Side-chain substitutions in a nanobody against a pathogenicity locus protein

The target, a pathogenicity locus protein or one domain of it, has the sequence: MQQRTALPFPPPSRYIPPMSKTESIRNLKRIPGVGPSLSEDLYRLGFTSVSALADQDPQAMYDRLMELEGCHVDRCVLYVFRCAVYFASETQHDPARLKWWNWKDQS

The starting binder is a nanobody with the sequence: QWQLVESGGGLVQAGGSLRLSCTASGFDLSYYLGGWYRQTAGNEREWVAFINFFNVTHYADSVKGRFTISRDNAKNTVYLQMNSLKPEDTAVYYCATWEPDDLDEPSWGQGTPVTVSS

Computed backbone of the complex, before any changes:
Amino acid sequence: MQQRTALPFPPPSRYIPPMSKTESIRNLKRIPGVGPSLSEDLYRLGFTSVSALADQDPQAMYDRLMELEGCHVDRCVLYVFRCAVYFASETQHDPARLKWWNWKDQS
Amino acid sequence: QWQLVESGGGLVQAGGSLRLSCTASGFDLSYYLGGWYRQTAGNEREWVAFINFFNVTHYADSVKGRFTISRDNAKNTVYLQMNSLKPEDTAVYYCATWEPDDLDEPSWGQGTPVTVSS
């Protein structure tokens, strides 16, 4: 038996979000290696700003993105996420560590 | 089938506390962004609190230090703990959730009224 029920009360069409999507995307693009596509992905993961990434787990972010996409995501996205968390977590940065390709897996 | 049900509202004296609950049925809240809004008659809904998939939280300035948003994925529930309540906190409180693919249009519960008497 198909049980699809609308929510009991439709809300007003207007509300004030915590930050506009446009502002969030602009802020997230400050991260090295994050362009239009990855900034949208970070926003979909619920990160509205660079500061929200501080001390987060890049592996958990990558795994969750693959769940949202329903398919494999290129592993270099994980490297960008590692770089992004470093960028957000530190106030001073080593320029070499701002290059996302330096965050590849190493033995 | 897909429902968000808020509870925990009521009448409380200034300085008191309430804990609001938002329980989902028909879907798993752990895959959704969570938030709370509040509304007084004739006004737009005002954002109160936000929690993402990774428990990163944000609060409106008017409630910082007094309100705490949290989630319990085992109970499929998002909470708003409201402490040090003021008459200005009187409103209908709405749970909001966002699908990952449609972050511009939240799903809402029906709301739970909170009245803080002076």
């Amino acid at each position: 038996m198909q049980q699809r029920t609308a929510l009991p009360f439709p809300p007003p069409s207007r509300y004030i979000p915590p930050m506009s999507k446009t502002e969030s995307i602009r802020n997230l693009k400050r991260i090295p290696g994050v362009g239009p596509s990855l900034s949208e992905d970070l926003y979909r993961l619920g990160f509205t700003s660079v500061s929200a990434l501080a001390d987060q787990d890049p592996q958990a972010m990558y795994d969750r993105l693959m769940e949202l996409e329903g398919c494999h995501v290129d592993r270099c996205v994980l490297y960008v996420f590692r770089c992004a968390v470093y960028f957000a977590s530190e106030t001073q940065h080593d320029p070499a560590r701002l290059k996302w390709w330096n965050w590849k897996d190493q033995s | 089938q897909w429902q968000l049900v808020e509870s925990g509202g009521g009448l409380v004296q200034a300085g008191g506390s309430l804990r609001l609950s938002c329980t989902a049925s028909g879907f798993d809240l752990s895959y959704y962004l969570g938030g709370w809004y509040r509304q007084t008659a004739g006004n737009e809904r005002e954002w109160v609190a936000f929690i993402n998939f990774f428990n990163v939280t944000h609060y409106a300035d008017s409630v910082k230090g007094r309100f705490t948003i949290s989630r319990d994925n085992a109970k499929n529930t998002v909470y708003l703990q409201m402490n040090s309540l003021k008459p200005e906190d009187t409103a209908v409180y709405y749970c909001a959730t966002w699908e990952p693919d449609d972050l511009d249009e939240p799903s809402w519960g029906q709301g739970t009224p909170v009245t803080v008497s002076s």

Residues are numbered sequentially along each chain, without an antibody numbering scheme. All structures and effects on binding are computed predictions, not measurements.

The site has a helical part and a loop part. The nanobody's second binding loop, CDR2, lays Phe53 and Phe54 against the target's helical Leu45 and Arg64, while CDR1 and CDR3 reach neighboring residues. Nanobody framework residues lie along a proline-rich target loop running from Phe9 to Pro18. Each design below makes one substitution in the reference, the best sequence so far.

The first design changes Asp104 to Glu in CDR3, and predicted affinity rises. The backbone of Asp104 hydrogen-bonds to target Tyr15, whereas Glu104 only grazes that residue. The nanobody shifts and loses other interactions, including a salt bridge to target Arg14, so the contacts do not explain the gain. This design becomes the reference.

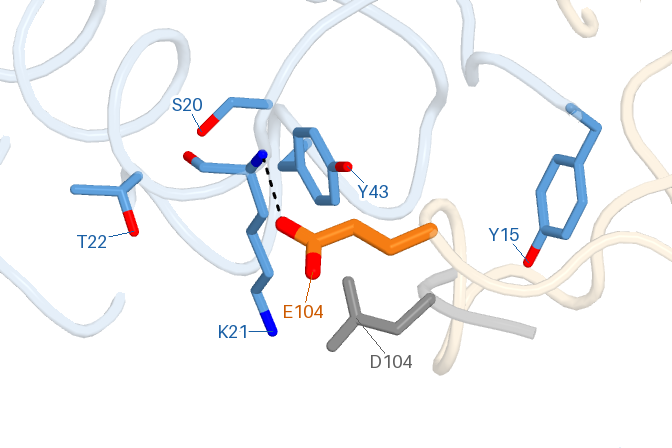
Asp104 to Glu near target Tyr15 and Tyr43, with the old side chain in gray, the new one in orange and target residues in blue. Here and below, any dashes link polar atoms that lie close in one sampled model; the text goes by what most predictions agree on, which may be fewer bonds.

Changing Glu104 to Tyr leaves the ranking about the same. The nanobody moves again, and the ring rests on target Ser13 in place of the glancing contact with Tyr15. Neither the charge nor the ring appears to have an advantage here, and Glu104 stays.

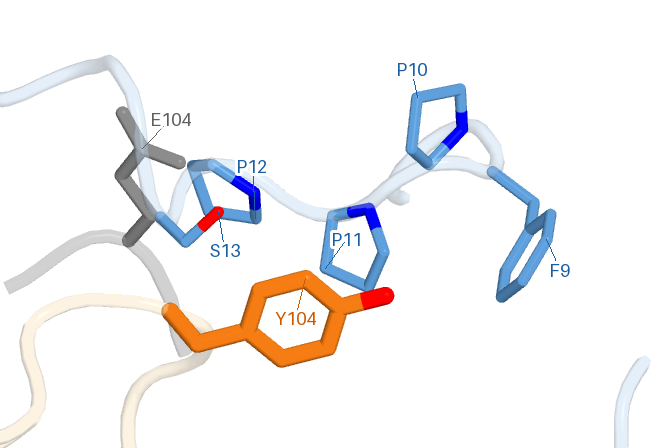
Glu104 to Tyr near target Pro12 and Ser13, with the old binder superimposed on the new pose.

With Asn52 to Ser in CDR2, the design ranks far worse. Asn52 sits against target Gly46 and hydrogen-bonds to its backbone, but the variant yields no reliable binding geometry. Serine can also donate a hydrogen bond, yet is probably too short to make this one.

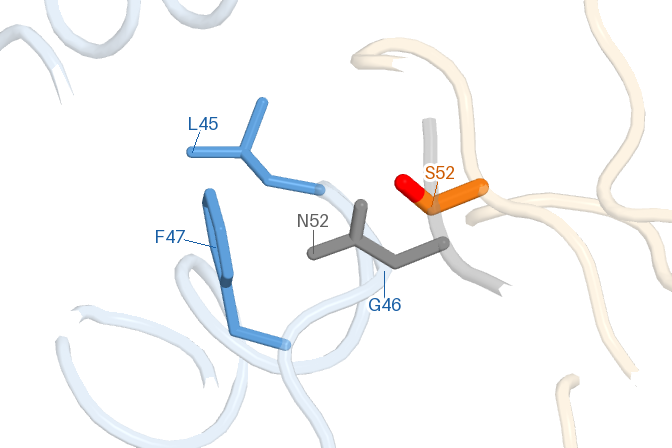
Asn52 to Ser beside target Leu45, Gly46 and Phe47.

Gly26 to Leu in CDR1 is computed to be unfavorable. Neither residue makes a consistent contact with the target, although the nanobody shifts and its Tyr37 regains contact with target Tyr15. The cost may be indirect, since glycine allows backbone conformations that leucine disfavors.

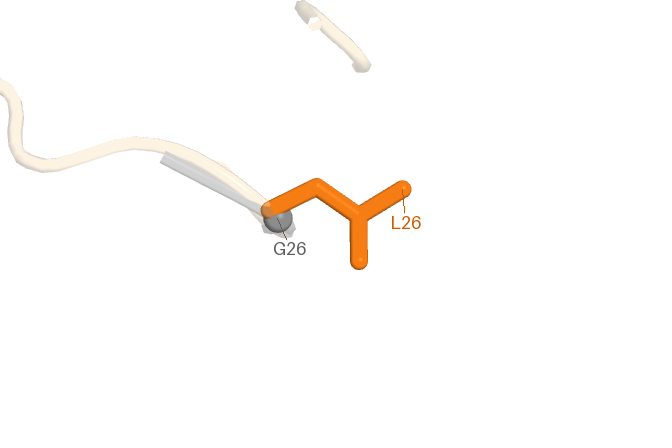
Gly26 to Leu, with the old binder superimposed on the new pose and no target residue near enough to show.

When Phe53 is changed to Ile, predicted affinity falls sharply. The CDR2 ring lies against target Leu45 and Arg64, and without it the nanobody cannot be placed with confidence. Isoleucine is also hydrophobic, which suggests that the reach or flat face of the ring matters.

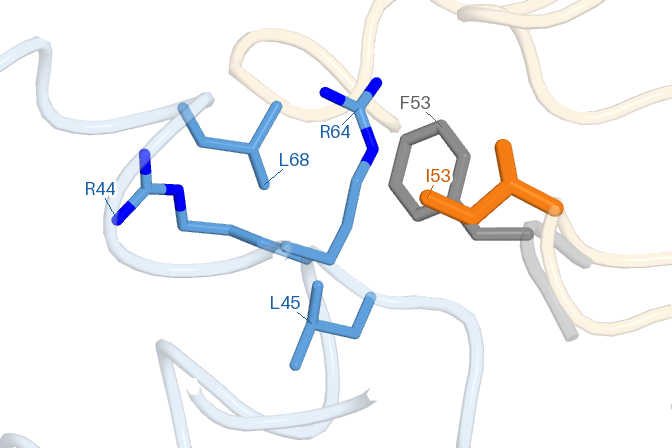
Phe53 to Ile among target Leu45, Arg64 and Leu68.

Pro100 to Trp in CDR3 scores far above the reference. Proline touches only target Leu68, whereas tryptophan spans target Arg44, Leu45, Leu65, Leu68 and Glu69. As the pose adjusts, nanobody Tyr31 and Phe53 also reach target Leu68, and nanobody Phe50 meets target Gly46. The large indole probably covers helical surface that proline leaves exposed. Trp100 joins Glu104 in the reference.

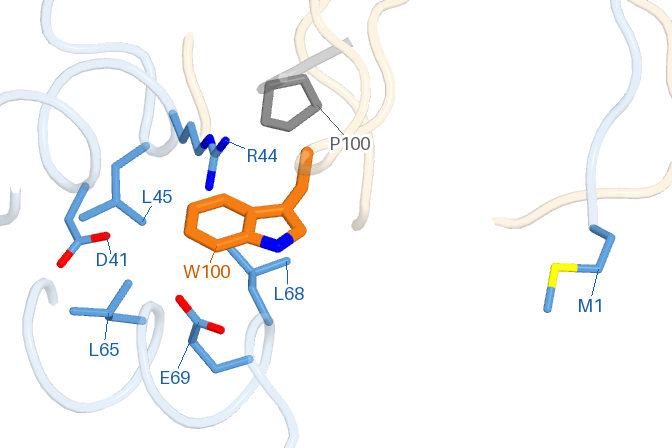
Pro100 to Trp among target Arg44, Leu45, Leu65, Leu68 and Glu69.

His58 to Met in CDR2 is computed to be roughly neutral. Both side chains rest on target Pro18, so this contact apparently needs no particular chemistry from histidine. The reference keeps His58.

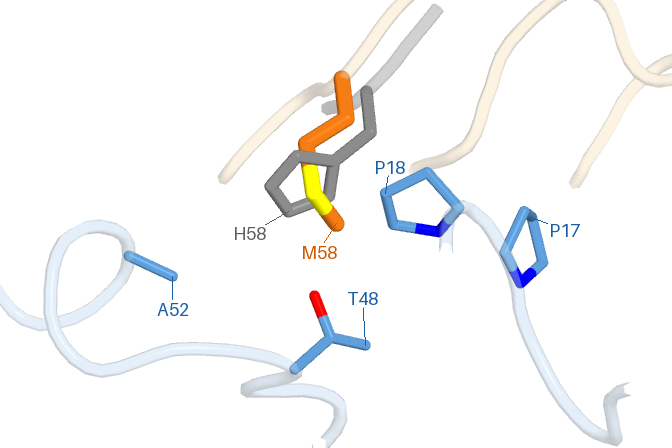
His58 to Met near target Pro17 and Pro18.

The design that takes Val56 to Phe, also in CDR2, ranks worse. Valine contacts target Ala52 and Gln56, while phenylalanine keeps only Ala52. The larger side chain seems to fit this spot less well than the compact one.

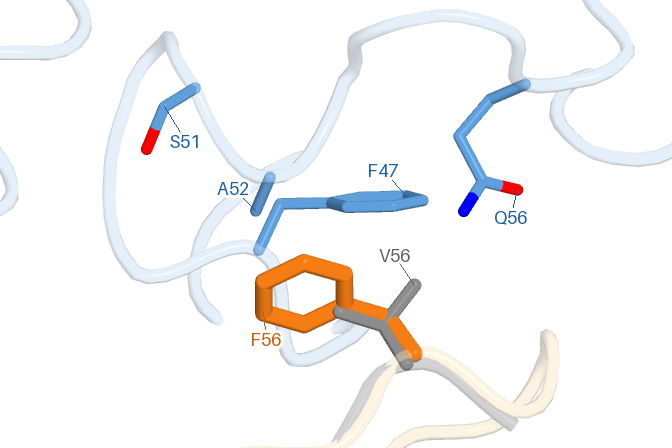
Val56 to Phe near target Ala52 and Gln56.

Predicted affinity hardly moves with Ser30 to Lys in CDR1. The backbone hydrogen bond to target Arg64 persists, and lysine adds a salt bridge to target Glu67. Such a pairing may do little more than repay the cost of removing water from the charges. Lysine is not carried forward.

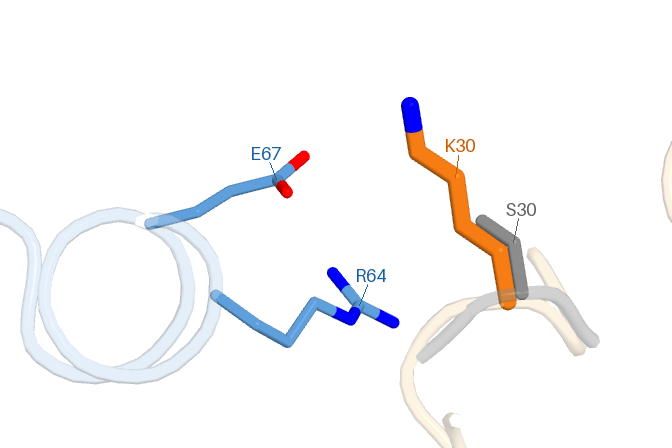
Ser30 to Lys beside target Arg64 and Glu67.

Phe50 to Ile in CDR2 scores far below the reference. Phe50 touches target Ile16, Pro17 and Gly46, linking the proline-rich loop to the edge of the helical patch. The variant has no dependable predicted complex, plausibly because a shorter, branched side chain cannot span that gap.

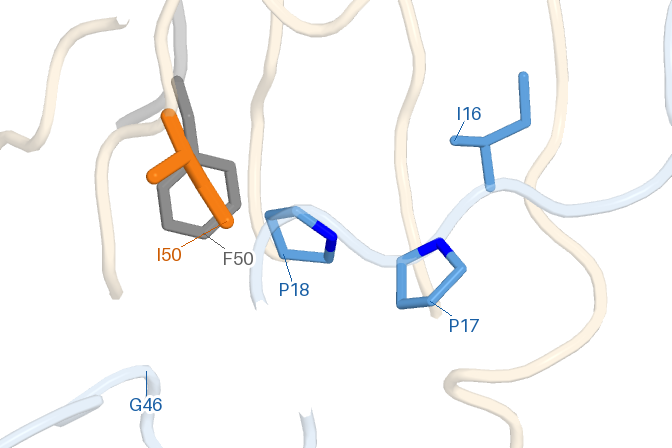
Phe50 to Ile among target Ile16, Pro17 and Gly46.

With Ser30 to Asp, the design ranks better. Aspartate keeps the backbone hydrogen bond to target Arg64 and adds a salt bridge to the same residue. It also lies near the like charge of target Glu67, and nanobody Asp101 loses its salt bridge to target Arg44. Pairing with an arginine already held in the interface may outweigh these costs, and seems more useful than lysine's pairing with target Glu67. Asp30 enters the reference.

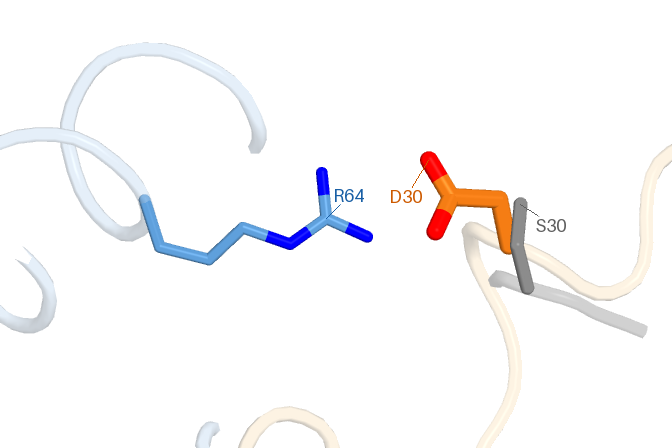
Ser30 to Asp beside target Arg64.

Trp100 to Arg is computed to be strongly unfavorable. In the current reference, tryptophan covers target Arg44, Leu68 and Glu69, while the arginine variant has no trustworthy pose. Arginine could in principle pair with the glutamate, but it lacks the broad nonpolar face and may be repelled by target Arg44.

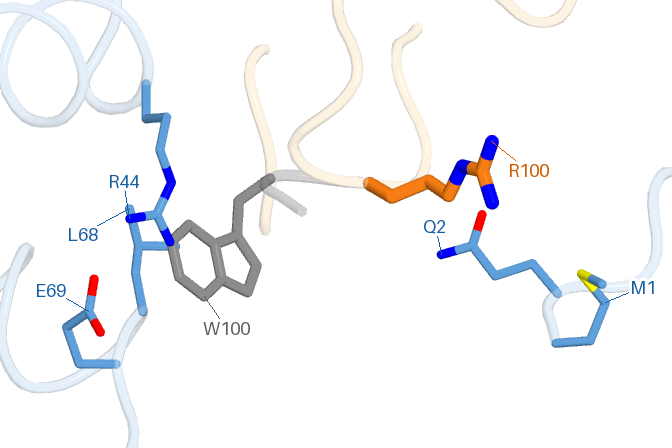
Trp100 to Arg among target Arg44, Leu68 and Glu69.

Changing Val56 to Ser brings a large fall in predicted affinity. Valine's contact with target Ala52 gives way to a faint touch on Gln56. The nanobody shifts, so that its His58 leaves target Pro18 and its Arg45 meets target Leu7. Together with the phenylalanine result, this suggests that position 56 needs a side chain both compact and nonpolar.

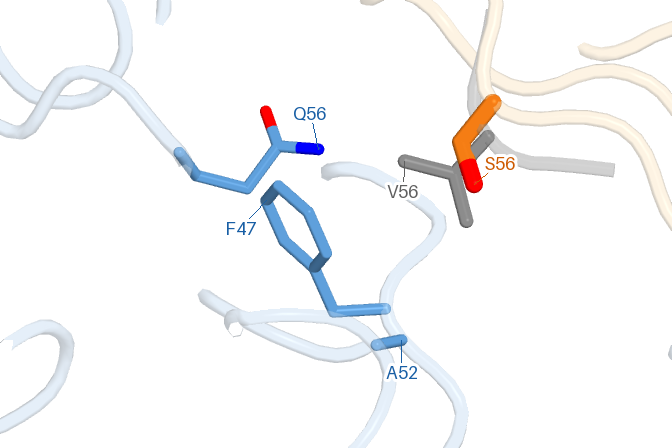
Val56 to Ser near target Phe47, Ala52 and Gln56.

Leu33 to Trp in CDR1 ranks far worse. Leucine contacts target Ile16 and Gly46, whereas tryptophan lies along target Tyr43 to Gly46 and hydrogen-bonds to the backbone of target Arg44. The pose changes, adding contacts with target Gln2 and Tyr15, but nanobody positions 33 and 50 both lose target Ile16. The indole probably pushes the partners out of a better fit, a cost that new contacts need not repay.

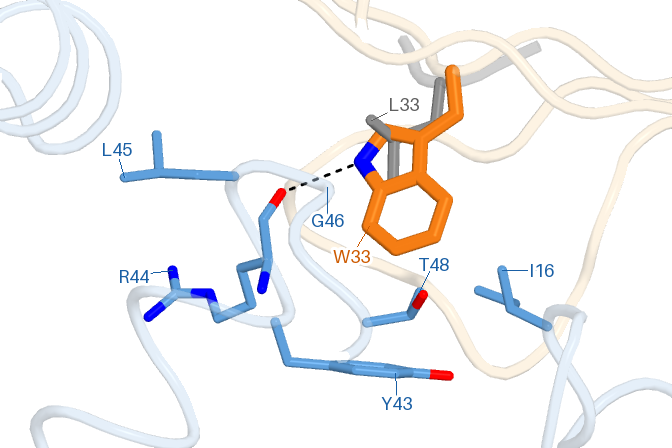
Leu33 to Trp among target Ile16, Tyr43, Arg44 and Gly46.

Leu33 to Phe scores about level with the reference. Phenylalanine preserves the contacts with target Ile16 and Gly46 and adds Leu45. Among other adjustments, nanobody Asp101 recovers its salt bridge, while nanobody Trp108 loses target Pro12. There seems to be room for a single ring, though no net benefit, and Leu33 is retained.

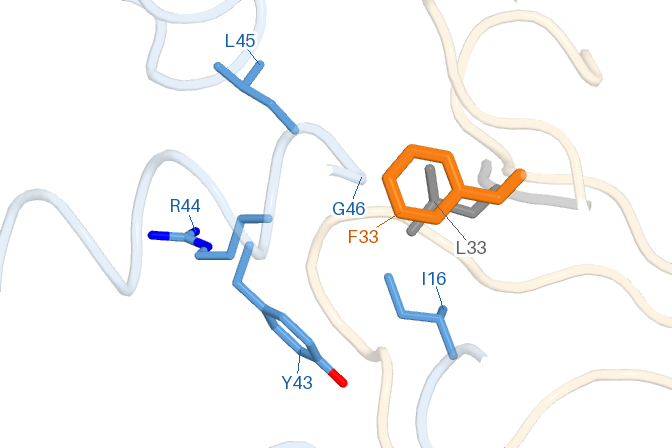
Leu33 to Phe among target Ile16, Leu45 and Gly46.

With Phe54 to Asp in CDR2, predicted affinity drops steeply. The ring nests among target Leu45, Phe47, Ala60, Met61 and Arg64, and the variant gives no credible arrangement of the two proteins. Even with an arginine nearby, a small charged group is probably a poor occupant of this largely hydrophobic pocket.

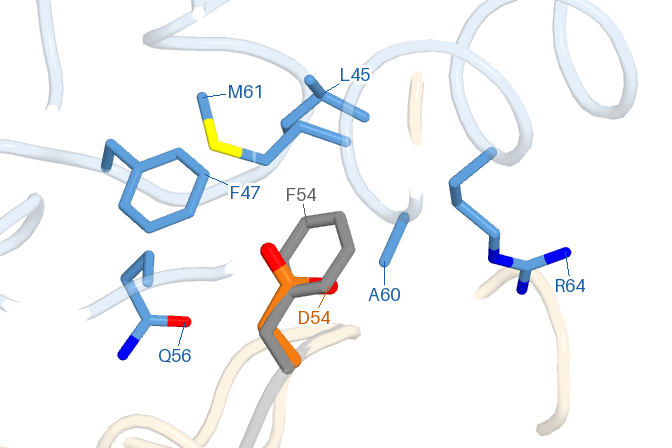
Phe54 to Asp among target Leu45, Phe47, Ala60, Met61 and Arg64, with the variant superimposed on the earlier design's pose.

The best design overall combines Ser30 to Asp, Pro100 to Trp and Asp104 to Glu. It ranks far better than the start, and its interface is predicted with confidence.

Its sequence is: QWQLVESGGGLVQAGGSLRLSCTASGFDLDYYLGGWYRQTAGNEREWVAFINFFNVTHYADSVKGRFTISRDNAKNTVYLQMNSLKPEDTAVYYCATWEWDDLEEPSWGQGTPVTVSS

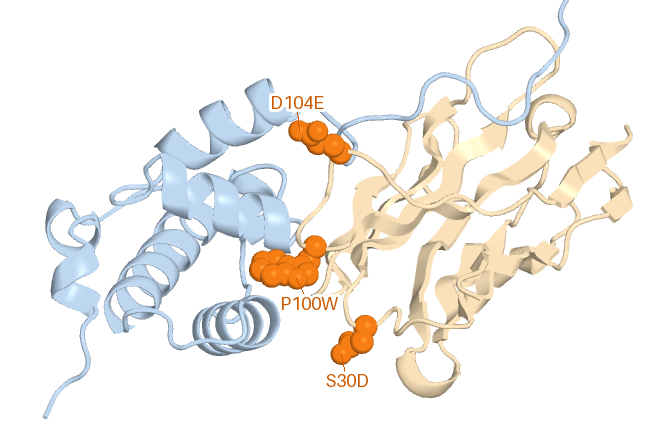
The whole final complex, with the target in pale blue, the nanobody in pale orange and side chains that differ from the start as orange spheres.

Against this target, the predictions favor an interface carried by aromatic nanobody residues. Phe54 fills the hydrophobic pocket, Phe53 and Trp100 cover the helical surface around target Leu68, and Phe50 bridges target Ile16 and Gly46. In support, they favor Asn52 for its hydrogen bond to the target backbone, a compact nonpolar residue such as valine at 56, leucine or phenylalanine at 33, and aspartate at 30 facing target Arg64. Nanobody position 58 accepts histidine or methionine. At 104, glutamate ranks above aspartate for unclear reasons, and tyrosine does about as well as glutamate.

The predictions argue against trading the central rings for branched or charged side chains, shortening Asn52, placing tryptophan at 33, making position 56 bulky or polar, and replacing Gly26 with leucine.